User: The target is bacterial heat shock protein 15.

Target sequence: MAEPLTTVRVDKWLWAARMFKTRSAASSACTAGHVKISGESVKASKAVKPGDHVDVLTPGGPRQLEIVALKDRRGPASVAQTLYVDHTPPPPPKEEQIHDAKRERGAGRPTKKQLRELQKLRGW

Starting minibinder sequence: SRAALAALAAELYKLGESVPFDMAEEDAFYLFLDAVEAGDAREARKNYRRIMRLLRKNGPSKKQREVMRLSREYYDLFLRVLAAQ

In silico complex, binder last:
Amino acid sequence: MAEPLTTVRVDKWLWAARMFKTRSAASSACTAGHVKISGESVKASKAVKPGDHVDVLTPGGPRQLEIVALKDRRGPASVAQTLYVDHTPPPPPKEEQIHDAKRERGAGRPTKKQLRELQKLRGW
Amino acid sequence: SRAALAALAAELYKLGESVPFDMAEEDAFYLFLDAVEAGDAREARKNYRRIMRLLRKNGPSKKQREVMRLSREYYDLFLRVLAAQ
């Protein structure tokens, strides 16, 4: 019987938010100092709540997250996205240095937009 | 079909919320679900075999047997979808 959550361990929350593929990886990231709240590394057991800001180094790069909802179990990608607001600054603009490769029509390398479309398909 | 895959995935996520897993079981189960979602046949097979082995080893509860049954259906359907491509 599930009670409404008021806090969640940060490692479980990061895993539910899909910042790490496994709970173990999220826990290890905390041990490695890759998870910070208010500029300080936190333990995997650190309790978090809505309104907290978490800086985390993920395999996909650093993220700056505001917690807006709690979940202690991993769900589909669409649910994970509802748990936070992502405040990560965008990377510097990629200058169009994309002219270096002559791509064949219909056989060129995927653009960032196409890669994001492929990543969305992972959600089902 | 893809709609059937999505329906089974939803059932498995819901069931997973109520099943007690140890950490190894939890990791394997959700890596399996992630892999099917991503279309990654190698990871799906690896983690399917892993979660089934772990649950079988410890004499699964009723709910864990239901996880095993639905996971088998999900994996079988995934393979059929891949073969149809």

Expert: All structures and binding outcomes discussed here come from computation, and none is a measurement.

User: What does Y30I+L31M do to the binder?

Expert: Predicted binding is far weaker. In the starting design, Tyr30 on the binder's second helix rests against the target's Trp15 and Arg74, while Leu31 meets the target's Thr22. The variant has no reliable pose. Losing the flat ring may matter, but either swap could be responsible.

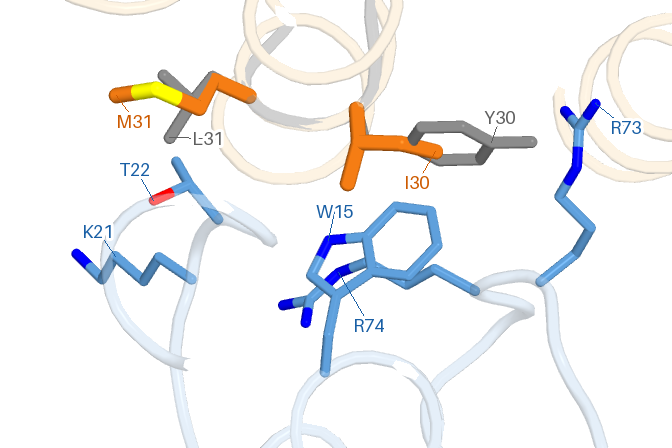
Y30I+L31M laid onto the earlier pose near the target's Trp15, Thr22 and Arg74, with old side chains gray, new ones orange and target residues blue. In every panel, a dashed line is a polar contact in that particular model; only those that persist from model to model count as bonds in the text.

User: What about V19Y?

Expert: This variant is expected to be a much weaker binder, and its placement on the target is uncertain. Val19 lies in the loop between the binder's first two helices and only grazes the target's Arg73. So small a contact hardly explains the drop, though a bulky tyrosine might disturb the loop.

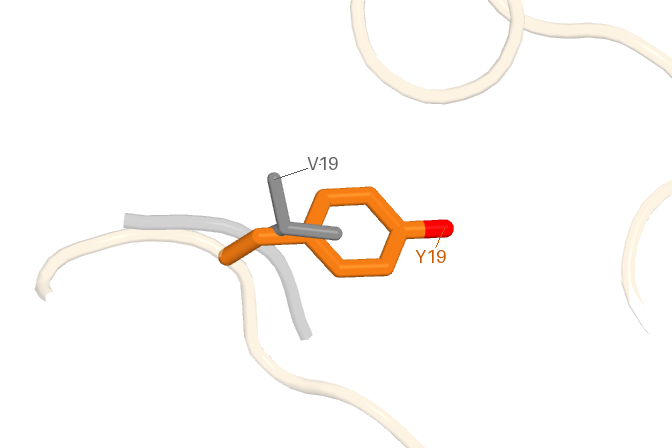
V19Y laid onto the earlier pose, with no target residue near enough to draw.

User: How does Y30F fare?

Expert: It ranks about level with the starting design, which remains the best design so far. Phe30 lies against the target's Trp15 and Arg74 just as Tyr30 does. The tyrosine hydroxyl therefore seems dispensable, with the ring supplying the useful surface.

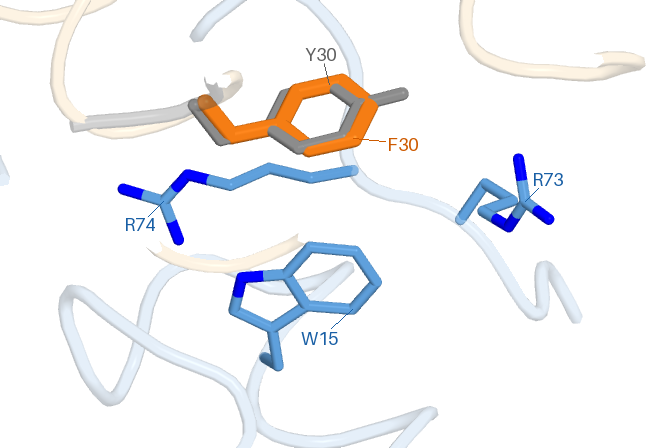
Y30F beside the target's Trp15, Arg73 and Arg74.

User: And Y30W+E37M?

Expert: The pair is predicted to impair binding severely, leaving no dependable pose. It enlarges the ring that meets the target's Trp15 and Arg74, and removes the charge with which the binder's Glu37 forms a salt bridge to the target's Arg18. Tryptophan may be too large here, but the two effects cannot be separated.

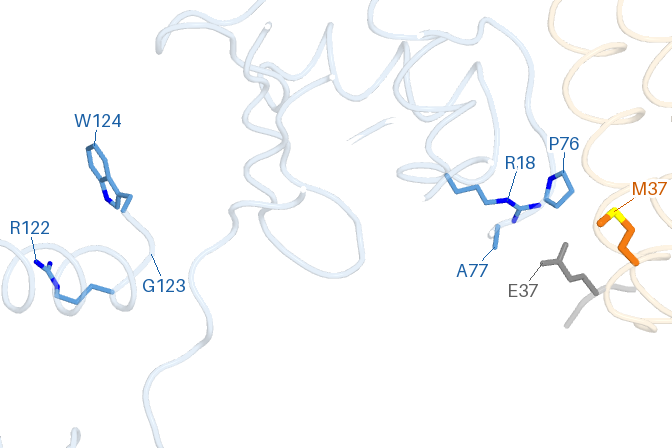
E37M with target residues including Arg18, Pro76 and Trp124.

User: What happens with E26W+Y30E?

Expert: It ranks far lower, and no convincing complex emerges. The binder's Glu26 normally touches the target's Trp15 and forms salt bridges with its Arg23 and Arg73. Tryptophan cannot pair with those positive charges, and glutamate at position 30 offers Trp15 no ring. The acid and the aromatic apparently cannot trade places.

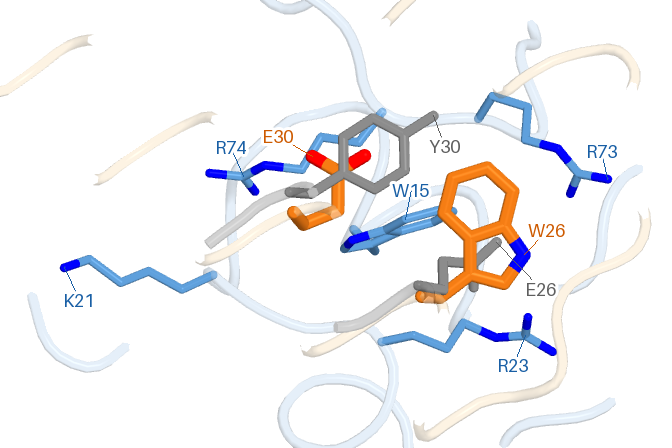
E26W+Y30E among the target's Trp15, Arg23, Arg73 and Arg74.

User: What is the effect of D27I?

Expert: This swap alone is predicted to weaken binding greatly. The binder's Asp27 sits against the target's Thr22 and hydrogen bonds to Ser24 and the backbone of Arg23, where a target helix begins. Aspartate suits the exposed backbone NH groups at such a helix end. Isoleucine cannot accept those bonds, which plausibly explains why the variant finds no settled pose.

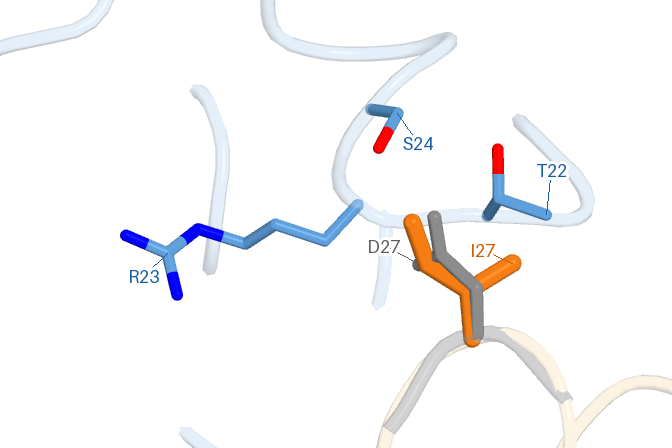
D27I laid onto the earlier pose at the target's Thr22, Arg23 and Ser24.

User: Where does P20G+E37Y rank?

Expert: Lower than the starting design. The binder's Tyr37 gives up the salt bridge to the target's Arg18 and finds no lasting contact in return. Loop position 20 has no stable contact as either proline or glycine, though glycine could loosen the loop. Which swap costs more is unclear.

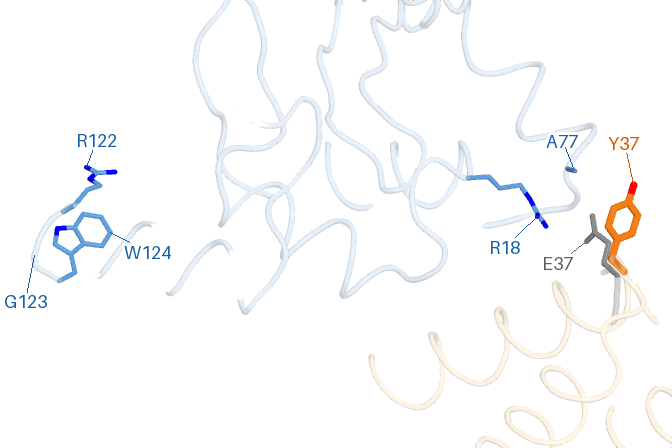
E37Y near the target's Arg18, Ala77 and Trp124.

User: What does V19D+E37Q give?

Expert: A variant expected to be a far weaker binder, with no trustworthy pose. The binder's Gln37 lacks the charge that pairs with the target's Arg18, and Asp19 puts a charge where valine lightly touches the target's Arg73. This is another setback involving Val19, hinting that the loop prefers valine, though the swap is not isolated here.

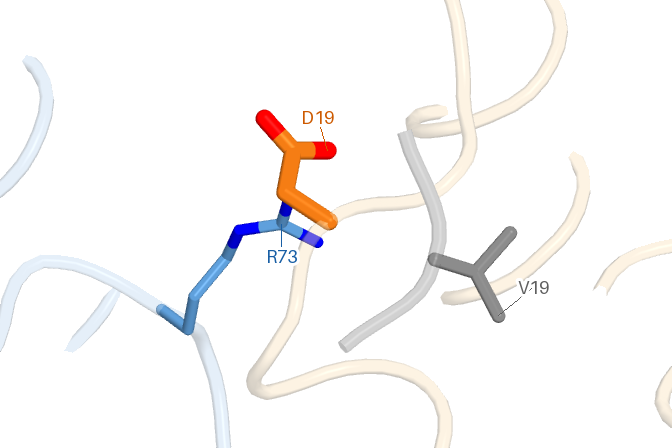
V19D laid onto the earlier pose beside the target's Arg73.

User: What about K14E+E37D?

Expert: Predicted binding is stronger, so this becomes the best design so far and both swaps carry forward. The contacts do not explain the gain. Position 14, on the binder's first helix, has no lasting target contact before or after, and the shorter Asp37 loses the salt bridge to the target's Arg18. That bridge looks dispensable. A more negative binder may suit this arginine-rich site, but neither swap can take the credit alone.

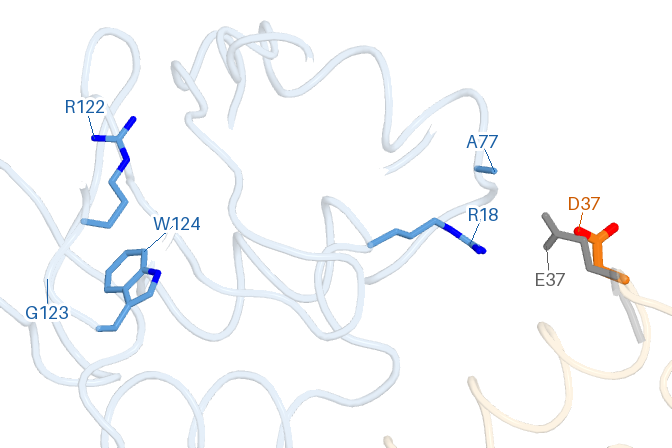
E37D near the target's Arg18, Ala77 and Trp124.

User: How does Y13I+Y30L compare?

Expert: It ranks far below the best design so far and cannot be placed with confidence. The binder's Tyr13 hydrogen bonds to the target's Arg18 and lies along its Arg74, Gly75 and Pro76 loop, while Tyr30 covers Trp15 and Arg74. Isoleucine and leucine stay hydrophobic but supply neither the flat faces nor Tyr13's hydroxyl. At least one of these aromatics probably matters a great deal.

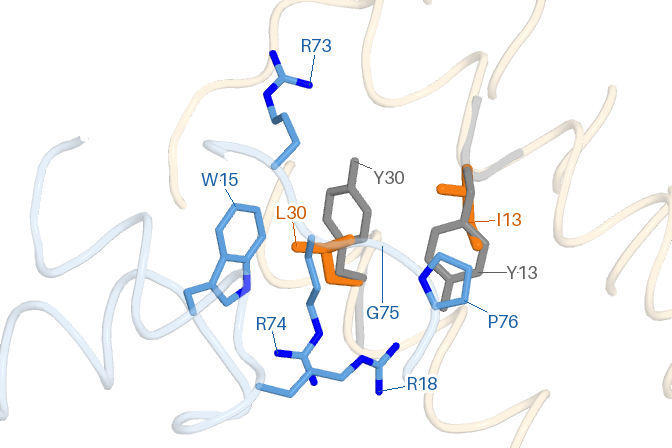
Y13I+Y30L laid onto the earlier pose near the target's Trp15, Arg18, Arg74 and Pro76.

User: And E26D+D27I?

Expert: Together they are predicted to impair binding heavily, again without a reliable pose. Asp26 keeps the binder's charge but may fall short of the target's Arg23 and Arg73. Ile27 removes the hydrogen bonding to the target's Ser24 and Arg23 backbone. Since D27I is so damaging alone, this says little about E26D.

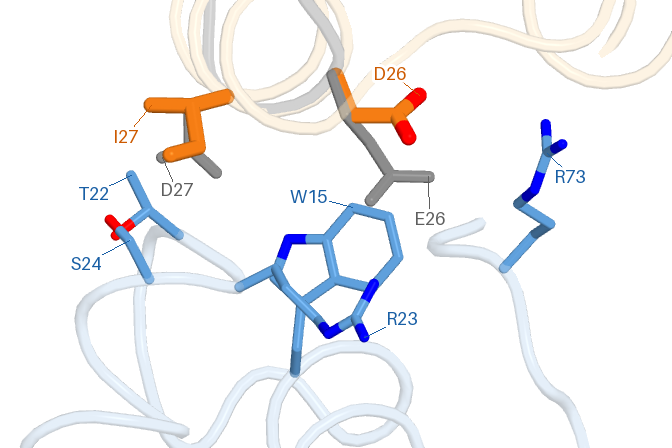
E26D+D27I laid onto the earlier pose by the target's Thr22, Arg23, Ser24 and Arg73.

User: What does I51A do?

Expert: It is predicted to improve binding, and it joins K14E and E37D in the best design so far. Position 51 is on the binder's third helix and has no persistent target contact with either side chain, so the contacts offer no explanation. Alanine favors helices and might change how the binder's helices settle together, but that is an inference.

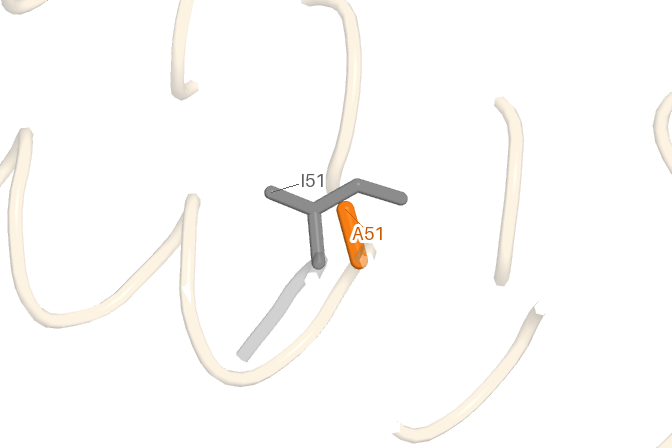
I51A, with no target residue within drawing range.

User: What happens with L5V+E17G?

Expert: Predicted binding is weaker. On the binder's first helix, Glu17 forms a salt bridge with the target's Lys71 and leans on Arg73, whereas Gly17 merely brushes Arg73. Position 5 stays out of steady contact. The pose also shifts: the binder's Gly16 and Val19 lose their backbone hydrogen bonds to Arg73, and its Met23 leaves the target's Arg23.

The binder's Glu14 now pairs with Arg73, and Asp37 pairs with the target's Arg18 and touches Pro76, but these gains apparently do not compensate. E17G is the likelier cause, though it is not isolated.

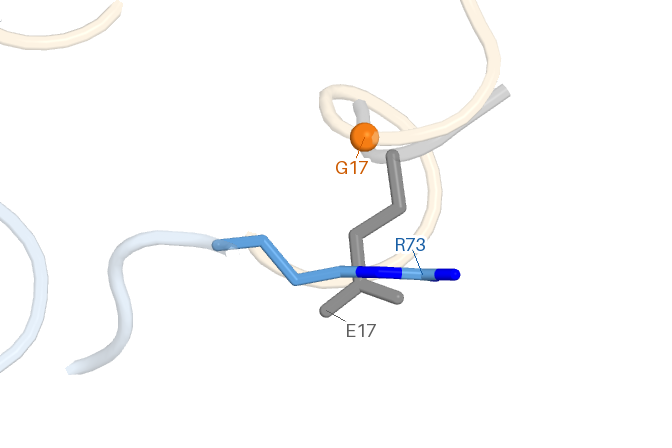
E17G by the target's Arg73, with the old binder laid onto the new pose.

User: How does P20S+L70E fare?

Expert: This variant is expected to be a stronger binder, and both swaps are kept in the best design so far. Ser20 just reaches the target's Arg73, where proline makes no lasting contact. Position 70, on the binder's fourth helix, has no stable target contact either way. Serine may let the loop settle differently, or the added negative charge may help, but so faint a new contact does not account for the gain.

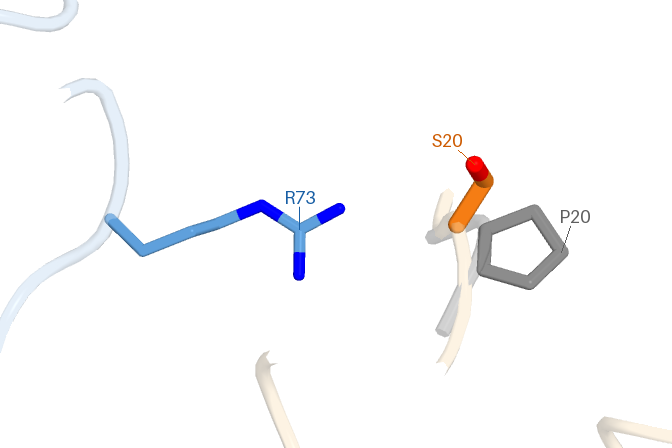
P20S beside the target's Arg73.

User: What about D37P?

Expert: Predicted binding is essentially unchanged, and the best design so far keeps Asp37. That residue only skims the target's Arg18, and proline has no lasting contact at all. Tolerance of an uncharged residue that often disrupts helices suggests that position 37 contributes little to this interface.

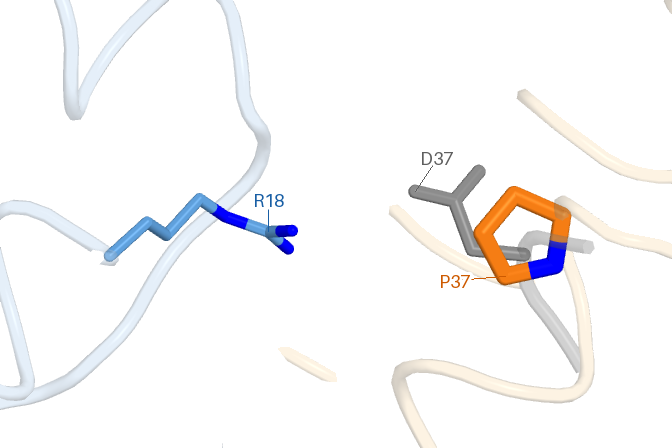
D37P near the target's Arg18.

User: What does G16Y+E17W do?

Expert: It is predicted to weaken binding sharply. The binder's Tyr16 keeps the backbone hydrogen bond to the target's Arg73, and Trp17 lies against Arg73 and adds a backbone bond of its own. However, the salt bridge from position 17 to the target's Lys71 disappears, as does the one from the binder's Glu26 to Arg73. Added bulk seems a poor substitute for charge pairing, though the blame cannot be divided between the swaps.

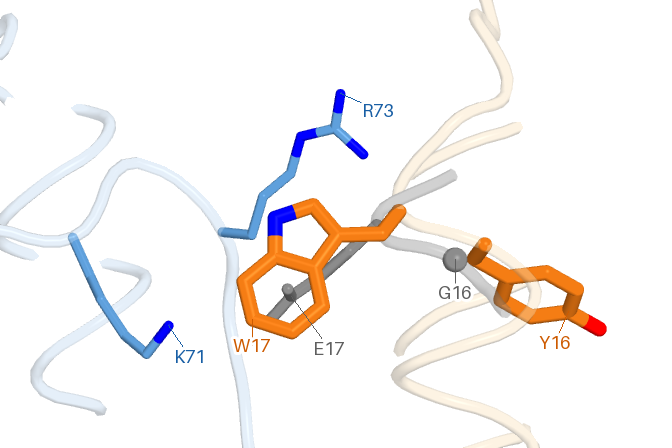
G16Y+E17W by the target's Lys71 and Arg73.

User: And E14K+L82M?

Expert: It ranks about the same, so neither swap is kept. Neither position 14 nor position 82, on the binder's fourth helix, holds a target contact before or after. Restoring Lys14 at no evident cost casts doubt on charge as the reason for the earlier K14E+E37D gain, although L82M could mask an effect.

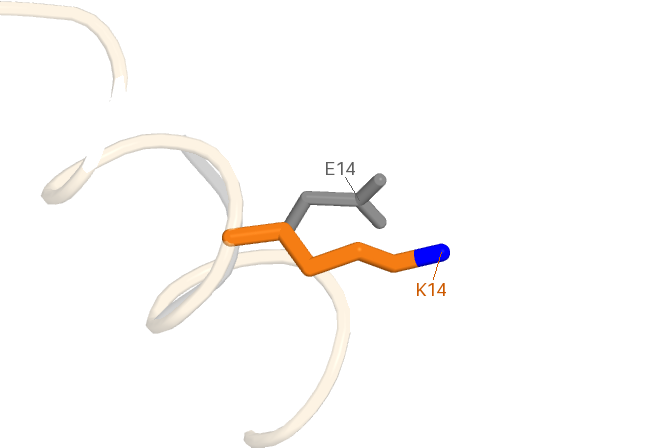
E14K, with no target residue close enough to appear.

User: Which design is best overall, and what does this target want from a binder?

Expert: The best carries K14E+P20S+E37D+I51A+L70E. It ranks far higher than the starting design, and its interface is confidently predicted.

Final sequence: SRAALAALAAELYELGESVSFDMAEEDAFYLFLDAVDAGDAREARKNYRRAMRLLRKNGPSKKQREVMRESREYYDLFLRVLAAQ

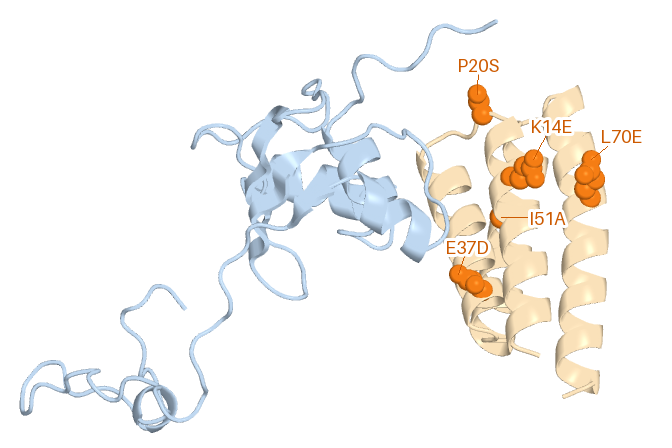
The whole final complex, with the target pale blue, the binder pale orange and side chains that differ from the start as orange spheres.

The predictions favor acidic side chains facing the target's basic residues, with aromatic rings alongside. On the binder, Glu17 pairs with the target's Lys71, Glu26 with Arg23 and Arg73, and Asp34 with Arg18 and Arg74, though Asp34 is never varied. Asp27 has the clearest support, apparently as a hydrogen bond acceptor for the backbone of the target's Arg23 and Ser24 and for the Ser24 side chain.

Binder position 30 accepts tyrosine or phenylalanine against the target's Trp15 and Arg74, and Tyr13 covers the target's Arg74 to Pro76 loop while bonding to Arg18. The binder's Met23 and Leu31 add packing around the target's Thr22 to Ser24, and the backbones of its Gly16 and Val19 hold the target's Arg73.

The predictions argue against isoleucine at binder position 27 and tyrosine at 19. From paired swaps, they also disfavor giving up the acids at 17 and 26, losing the rings at 13 and 30, or enlarging the ring at 30 to tryptophan. The predicted gains come from the rim and from positions away from the target, so they favor keeping the central contacts intact and exploring around them.